# Mutating a minibinder against a ChrR-like cupin

The target was a ChrR-like cupin domain-containing protein from Bacillales. Its binding site combined loops around Phe26 to Val28 and Gly52 to Pro56 with a strand bearing Ile126 and Ala127.

Target sequence: MSKAKAVEVYDASNICPDDLPWIPYFGVAHFKLLKANPVTGQTITLLKVPAGTQLPTHFHPGTVIVYTVKGSWRYMENDWVSNAGDVVYEPAGSKHTPESVGDEEVITLNIVEATLDYMNENGEIIARDNWESFLQKYHDHCAAEGITPIDVTKF

Starting binder: DPEIDRDVAYLREMIAEVKRRLASGKASKKEAMRLRFLLKMLEFAVETRDQSSINIANYATKKVMQ

Predicted structure:
């Protein structure tokens, strides 16, 4: 019996979010960067927003999976609310404007396969985040705060 | 960077305007909350001088202050 050529991969890893900082994001939000895959572009983050927050409209060229850890939120474009314990699946090419619901802060776990493209009303990209920009924000934050970064890029 | 300096100067003007609106006491509860969040976004963009944050704050100003 012959085997296909084996690819060297890292073993399973456990991430403790308490070992990672909350990084300010556009002033009202914060994120934790749990993983950034430079090969695929996948990122895994926690996002935290105060009650009453609406985040800017953005486009995702890839799929997004969101697990709601705490609080409730919605997309302005949809008629449902995601509550703690719910999973939202965003197909590739989605464009949404997220908004918190209720009086609690919202925390989500986000698995993003590509970029976040923030757009104005004319469809022009005014800001973009991907694995590389999130990693840069993490390293910059660590440098500014005197934190030794963890290597979140092992896959 | 002269373009960032120009953008930051505009954001500082908007910070002052948002503070005036909040201090007036005339904003509704909802309007005041939106203004406070805009203020945080503006201050963050000015402090960091991050181009993405500047662009987002400019867009948010248009949406909130119109």
């Amino acid at each position: 019996m012959s085997k296909a050529k084996a690819v060297e991969v890292y073993d399973a890893s456990n991430i403790c979010p308490d070992d990672l900082p909350w990084i300010p994001y556009f002033g009202v939000a914060h994120f934790k960067l749990l993983k950034a895959n430079p090969v695929t572009g996948q990122t895994i983050t926690l996002l935290k927003v105060p009650a009453g927050t609406q985040l800017p409209t953005h486009f995702h060229p890839g799929t997004v999976i969101v697990y709601t850890v705490k609080g409730s939120w919605r997309y302005m474009e949809n008629d449902w609310v995601s509550n703690a314990g719910d999973v939202v699946y965003e197909p590739a090419g989605s464009k949404h404007t997220p908004e918190s619901v209720g009086d609690e802060e919202v925390i989500t776990l986000n698995i993003v396969e590509a970029t976040l493209d923030y757009m104005n009303e004319n469809g022009e990209i005014i800001a973009r985040d991907n694995w590389e920009s999130f990693l840069q924000k993490y390293h910059d934050h660590c440098a500014a705060e005197g934190i030794t970064p963890i290597d979140v890029t092992k896959f | 960077d002269p373009e960032i300096d120009r953008d930051v100067a505009y954001l500082r003007e908007m910070i002052a305007e948002v503070k005036r609106r909040l201090a007036s006491g005339k904003a509704s509860k909802k309007e005041a909350m939106r203004l406070r969040f805009l203020l945080k976004m503006l201050e963050f963009a000015v402090e960091t001088r991050d181009q993405s944050s500047i662009n987002i704050a400019n867009y948010a100003t248009k949406k909130v202050m119109q």

This 66-residue minibinder met the site with its second and third helices. All structures and outcomes here were predicted by computer, and none was tested experimentally. Each variant was made from, and compared with, the best design so far, called the template. Mutations always refer to the binder.

## 1. Met41 to Leu and Asn55 to Lys

Predicted affinity after Met41 to Leu and Asn55 to Lys stood far below the template's. No reliable complex emerged. Met41 had only grazed the target's Phe26 and Gly27, whereas Asn55 had hydrogen-bonded to the backbone of its Ile126. A long, charged lysine may have been a poor substitute for that compact amide.

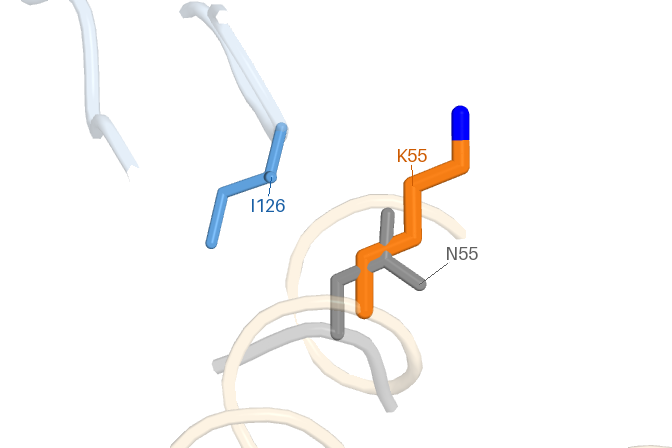
Asn55 to Lys beside target Ile126, with the old side chain gray, the new one orange and the target blue. Each close-up shows one of several predicted models, with close polar atoms joined by dashes; only those that persist from model to model count as bonds in the text.

## 2. Phe37 to Trp and Phe44 to Tyr

Phe37 to Trp with Phe44 to Tyr had no appreciable effect on predicted affinity. Trp37 kept hold of the target's Val28 but traded Gly52 and Thr53 for Pro50. Tyr44 preserved the old ring's packing against target Pro24, Phe26 and Gly27. Both positions apparently had room for a larger aromatic, but the template stayed.

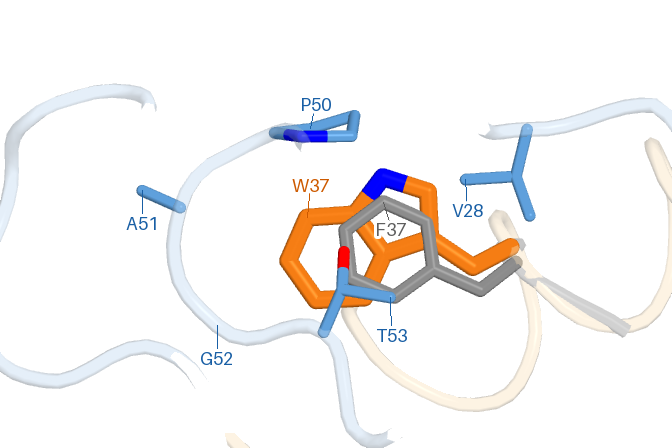
Phe37 to Trp among target Val28, Pro50, Gly52 and Thr53.

## 3. Met41 to Glu and Phe44 to Asn

Given Met41 to Glu and Phe44 to Asn, the variant was expected to fall far short of the template. It could not be placed confidently on the target. Both nonpolar side chains near the target's Phe26 and Gly27 had become polar, and burying glutamate's charge there may have been especially costly.

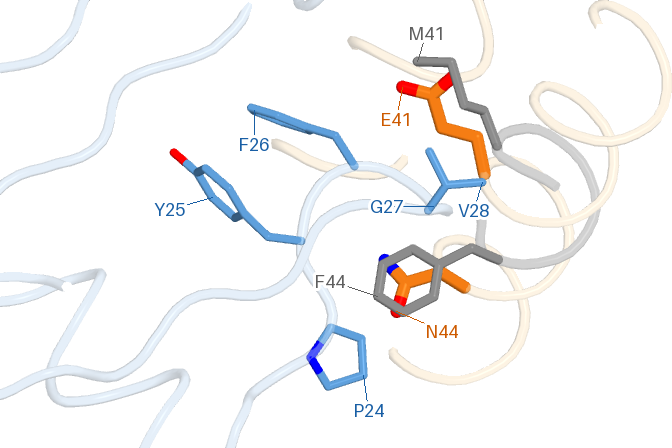
Phe44 to Asn and Met41 to Glu beside target Pro24 through Val28.

## 4. Lys40 to Leu and Phe44 to Asp

Lys40 to Leu and Phe44 to Asp undermined the modelled interaction. Leu40 lay against target Gly27 and Val28, but Asp44 kept only Gly27, losing Pro24 and Phe26. A carboxylate probably suited this nonpolar patch poorly. A new salt bridge from binder Asp50 to target Lys137 did not compensate.

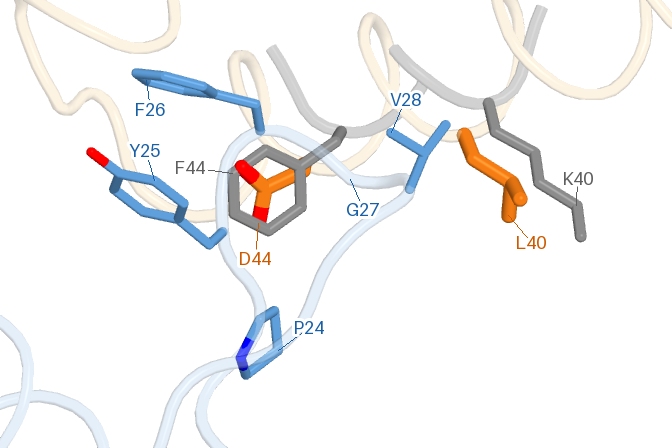
Phe44 to Asp and Lys40 to Leu near target Pro24 through Val28.

## 5. Asn55 to Leu and Tyr59 to Pro

Asn55 to Leu with Tyr59 to Pro gave a much worse predicted binder, with no dependable binding mode. Leucine could not supply asparagine's hydrogen bond, and proline removed the ring that had rested on target Asn120 and Ile126. Lacking a backbone NH, proline may also have distorted the third helix.

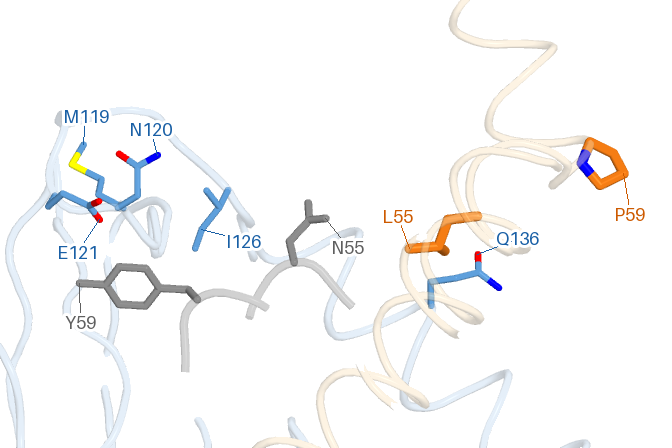
Tyr59 to Pro and Asn55 to Leu, overlaid on the template's pose, near target Asn120 and Ile126.

## 6. Phe44 to Tyr and Lys62 to Ser

After Phe44 to Tyr and Lys62 to Ser, computed affinity stood about level with the template's. Tyrosine again reproduced phenylalanine's contacts, and neither residue at position 62 engaged the target steadily. Binder Lys63 gained a salt bridge to target Glu121 without evident benefit.

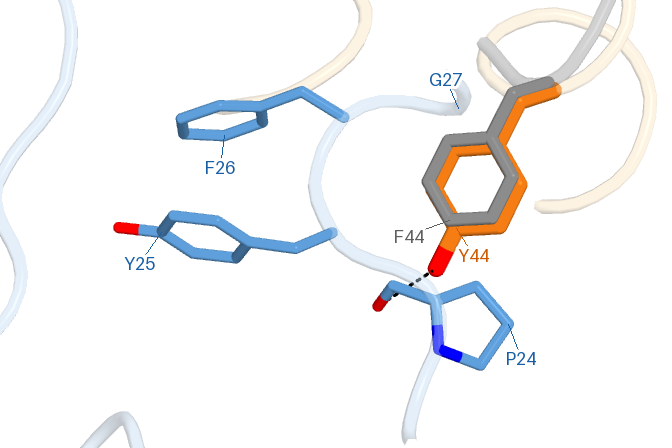
Phe44 to Tyr against target Pro24 through Gly27.

## 7. Phe44 to Leu and Lys62 to Asp

Little effect on affinity was expected from Phe44 to Leu and Lys62 to Asp. Leu44 covered target Pro24, Tyr25 and Phe26, suggesting that this patch did not require a ring. Position 62 stayed out of contact despite its reversed charge. Salt bridges to target Lys137 and Glu121 appeared elsewhere, but the template was retained.

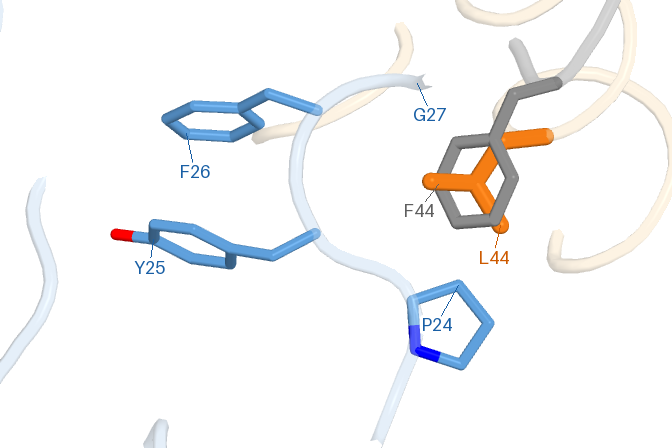
Phe44 to Leu against target Pro24 through Gly27.

## 8. Met41 to Trp and Tyr59 to His

With Met41 to Trp and Tyr59 to His, the variant was predicted to bind less well than the template. Trp41 reached target Pro56, while His59 kept tyrosine's partners, Asn120 and Ile126, and added Glu121. These contacts did not explain the decline, although tryptophan's bulk or histidine's smaller, more polar ring may have contributed.

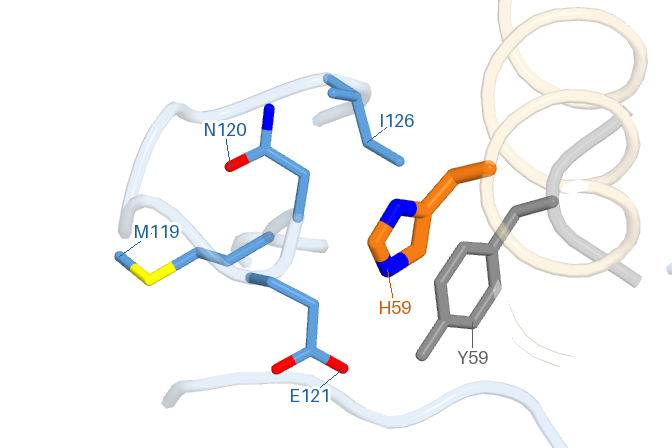
Tyr59 to His near target Met119, Asn120, Glu121 and Ile126.

## 9. Phe37 to Val and Ala60 to Met

Phe37 to Val and Ala60 to Met reinforced the predicted interaction. Val37 still met target Val28 and Thr53, though it lost Gly52. Ala60 had made no lasting contact, but the longer methionine reached the target's Pro56 ring. That added nonpolar packing was a plausible cause, though neither mutation was tested alone. This variant became the template.

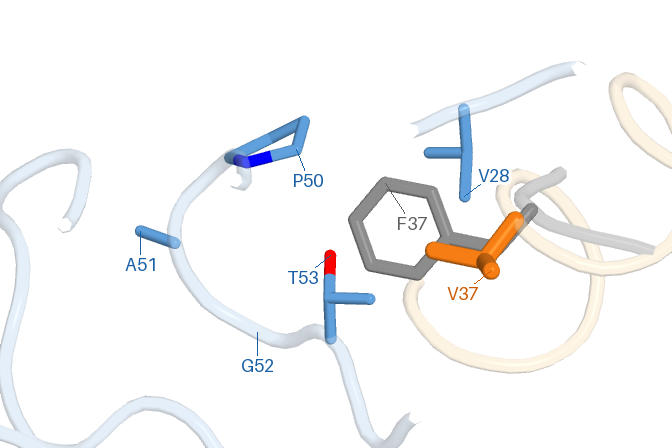
Phe37 to Val among target Val28, Pro50, Gly52 and Thr53.

## 10. Met41 to Thr and Ser53 to Leu

Met41 to Thr with Ser53 to Leu made a far weaker binder in the prediction. Met41, which in this template leaned on target Val28, gave way to a threonine hydrogen-bonded to the Phe26 backbone. Leu53 also pressed against Phe26, while binder Ile56 lost target Pro56. The new contacts may have come at the expense of the overall fit.

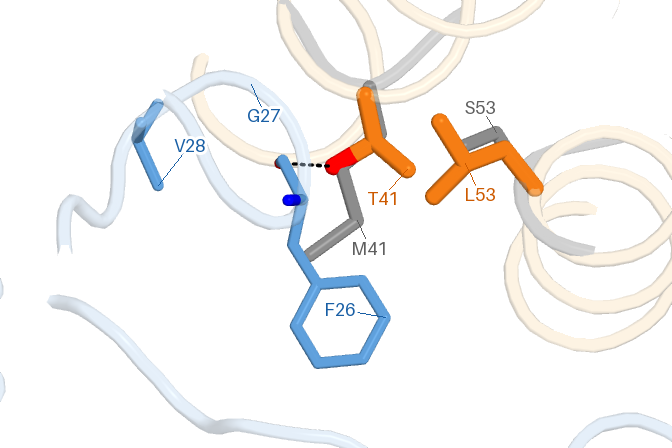
Met41 to Thr and Ser53 to Leu beside target Phe26, Gly27 and Val28.

## 11. Phe44 to Leu and Met60 to Pro

Modelled affinity after Phe44 to Leu and Met60 to Pro lay far below the template's, and the binder's placement was uncertain. Leu44 had been tolerated in variant 7, so proline was the likelier cause. It removed the side chain that had reached target Pro56 and could have disrupted the helix.

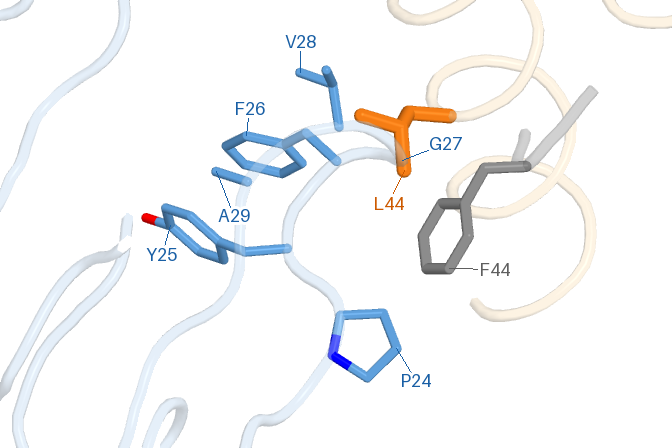
Phe44 to Leu, overlaid on the template's pose, beside target Pro24 through Ala29.

## 12. Asn55 to Ile and Met60 to Leu

The predicted effect of Asn55 to Ile and Met60 to Leu was strongly detrimental. Ile55 still touched target Ile126 but could not hydrogen-bond to its backbone, and the shorter Leu60 scarcely reached target Pro56. Either loss could have mattered, and a new hydrogen bond from binder Tyr59 to the target's Glu121 backbone did not offset them.

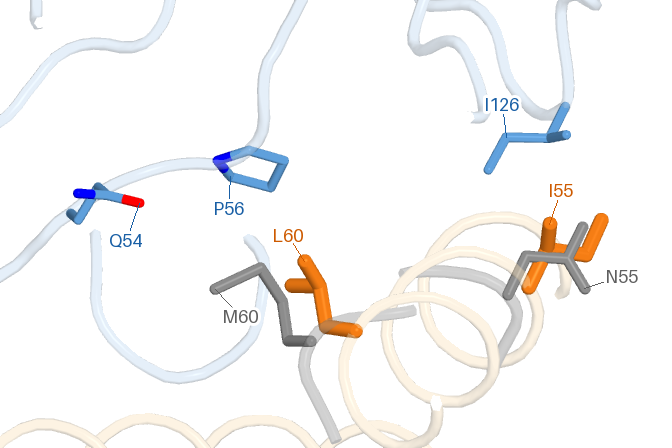
Asn55 to Ile and Met60 to Leu with target Gln54, Pro56 and Ile126.

## 13. Lys40 to Ser and Lys63 to Thr

Given Lys40 to Ser and Lys63 to Thr, the variant was expected to roughly equal the template, which was kept. The shorter side chains gave up packing on target Val28 and a hydrogen bond to target Gln54, respectively. Both contacts seemed dispensable, though a new salt bridge from binder Lys29 to target Asp103 may have masked a cost.

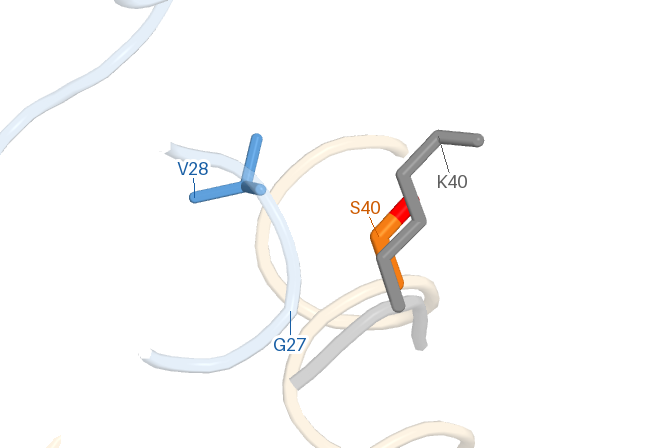
Lys40 to Ser beside target Gly27 and Val28.

## 14. Val37 to Ala and Met41 to Glu

Val37 to Ala and Met41 to Glu severely undermined the computed interaction, leaving no credible complex. Both original residues had packed against target Val28. Shrinking one and charging the other probably stripped that side chain of its nonpolar cover.

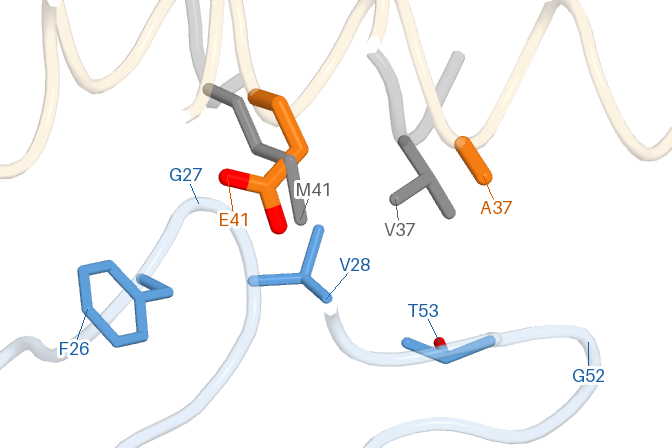
Met41 to Glu and Val37 to Ala near target Phe26, Val28 and Thr53.

## 15. Ser52 to Glu and Ser53 to Asn

Ser52 to Glu with Ser53 to Asn produced a better predicted binder. Ser52 had only brushed the target, whereas Glu52 lay against its Ala127 and hydrogen-bonded to the Arg128 backbone. This may have outweighed repulsion from the target's nearby Asp129. Asn53, like serine, hardly met target Phe26, so the contacts pointed to position 52 without proving it. Both mutations entered the template.

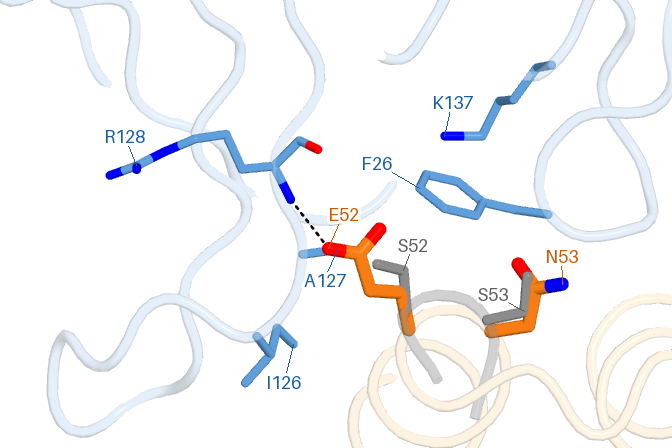
Ser52 to Glu and Ser53 to Asn near target Phe26, Ala127 and Arg128.

## 16. Lys40 to Gly and Glu52 to Asp

Predicted affinity after Lys40 to Gly and Glu52 to Asp stood about level with that of the template, which remained in place. Asp52 kept target Ala127 and lost the Arg128 hydrogen bond, but also avoided the close approach to Asp129, perhaps an even trade. Gly40 made little contact, and binder Val37 now reached target Gly52.

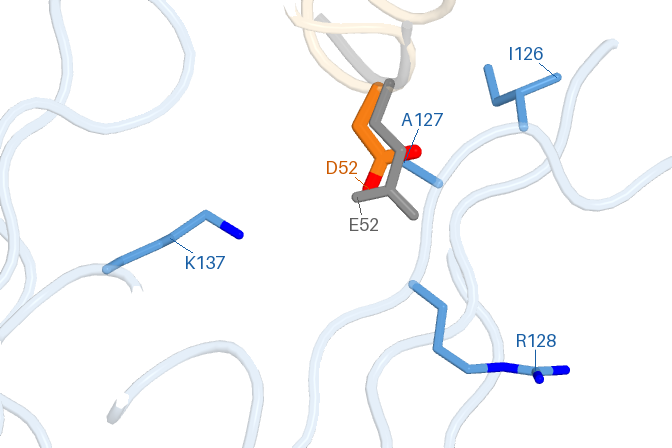
Glu52 to Asp near target Ile126, Ala127, Arg128 and Lys137.

## 17. Phe44 to Gln and Lys63 to Leu

Phe44 to Gln and Lys63 to Leu had essentially no effect on predicted affinity and were not kept. Gln44 touched only target Gly27, and Leu63 packed against target Gln54 in place of a hydrogen bond. Binder Glu52 traded its Arg128 bond for contact with target Phe26 and a salt bridge to Lys137, while binder Asn55 let go of Ile126. Evidently neither the ring at position 44 nor these backbone bonds were indispensable when other contacts formed.

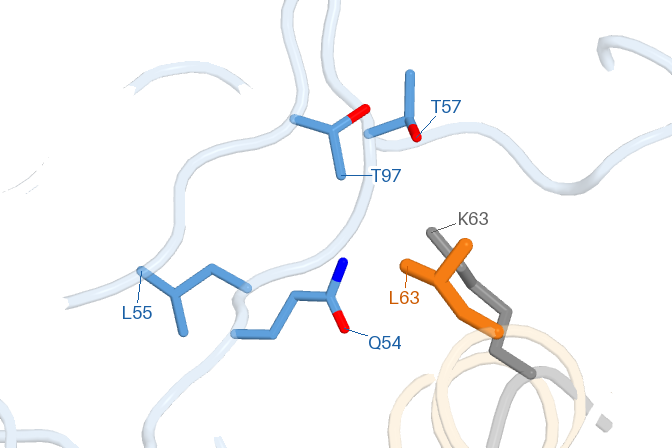
Lys63 to Leu near target Gln54, Leu55, Thr57 and Thr97.

## 18. Glu52 to Trp and Asn55 to Leu

With Glu52 to Trp and Asn55 to Leu, the variant was expected to fall far short of the template. Trp52 spread across target Tyr25, Phe26, Tyr118, Ala127 and Lys137, but both mutated positions lost their hydrogen bonds to the target backbone. Leu55 was left skimming target Ile126, and binder Ile56 lost it too. The bulky indole may have pushed the helix away from that strand.

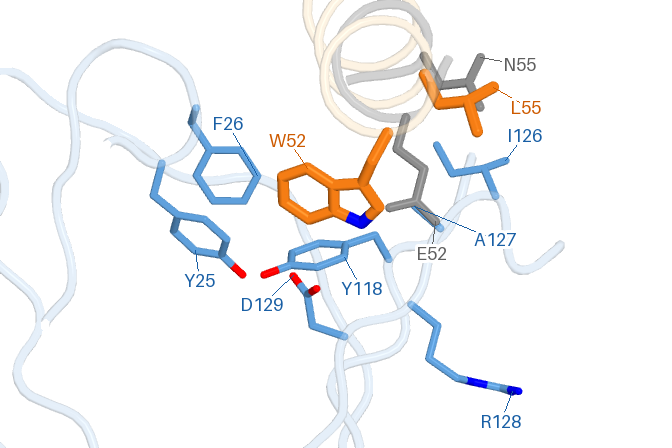
Glu52 to Trp and Asn55 to Leu among target Phe26, Tyr118, Ile126 and Ala127.

## 19. Lys40 to Gly and Ile56 to Val

Lys40 to Gly and Ile56 to Val reinforced the modelled interaction. Val56 kept target Phe26 and Pro56 but released Tyr118, Ile126 and Ala127, and Gly40 gave up lysine's packing on Val28. Meanwhile, binder Val37 gained target Gly52 and binder Met60 gained Gln54, suggesting that smaller side chains let the helices settle differently. Gly40 had brought no gain in variant 16, which hinted at a role for Val56 without isolating it. Both mutations were kept.

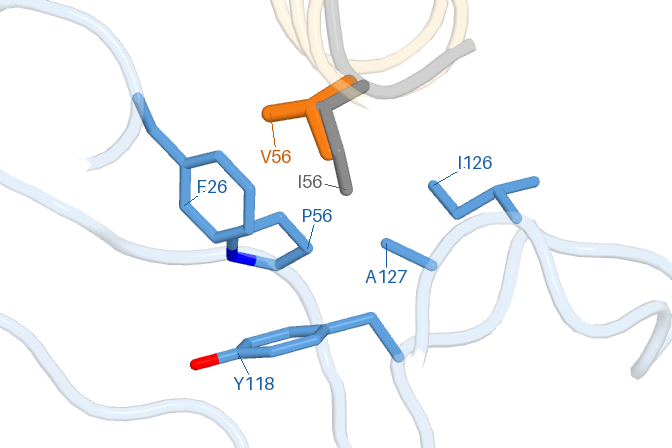
Ile56 to Val among target Phe26, Pro56, Tyr118, Ile126 and Ala127.

## The final design and what the target favored

Variant 19 was the best overall, with a confidently modelled interface and predicted binding far better than the starting design's. It carried Phe37 to Val, Lys40 to Gly, Ser52 to Glu, Ser53 to Asn, Ile56 to Val and Ala60 to Met.

Final binder: DPEIDRDVAYLREMIAEVKRRLASGKASKKEAMRLRVLLGMLEFAVETRDQENINVANYMTKKVMQ

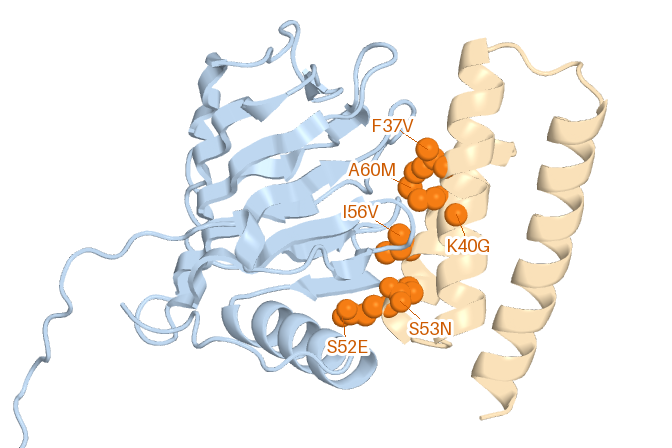
The final complex, with the target pale blue, the binder pale orange and the mutated side chains as orange spheres.

The predictions favored modest nonpolar side chains against the target's loops: binder Val37 on Val28, Gly52 and Thr53, binder Val56 on Phe26 and Pro56, and the long Met60 reaching Gln54 and Pro56. Along the target's Ile126 to Arg128 strand, they favored an acidic residue at binder position 52, asparagine at 55 and tyrosine at 59. Every variant that replaced Asn55 or Met41 fared worse, though always with a second mutation present.

Binder position 44, facing target Pro24 to Gly27, accepted Phe, Tyr, Leu or Gln, while variants with Asp or Asn lost ground. Position 40 could be very small, and 62 and 63 were permissive. The predictions argued against proline in the third helix, charge at 41, and sacrificing the polar residues along the strand for extra nonpolar bulk.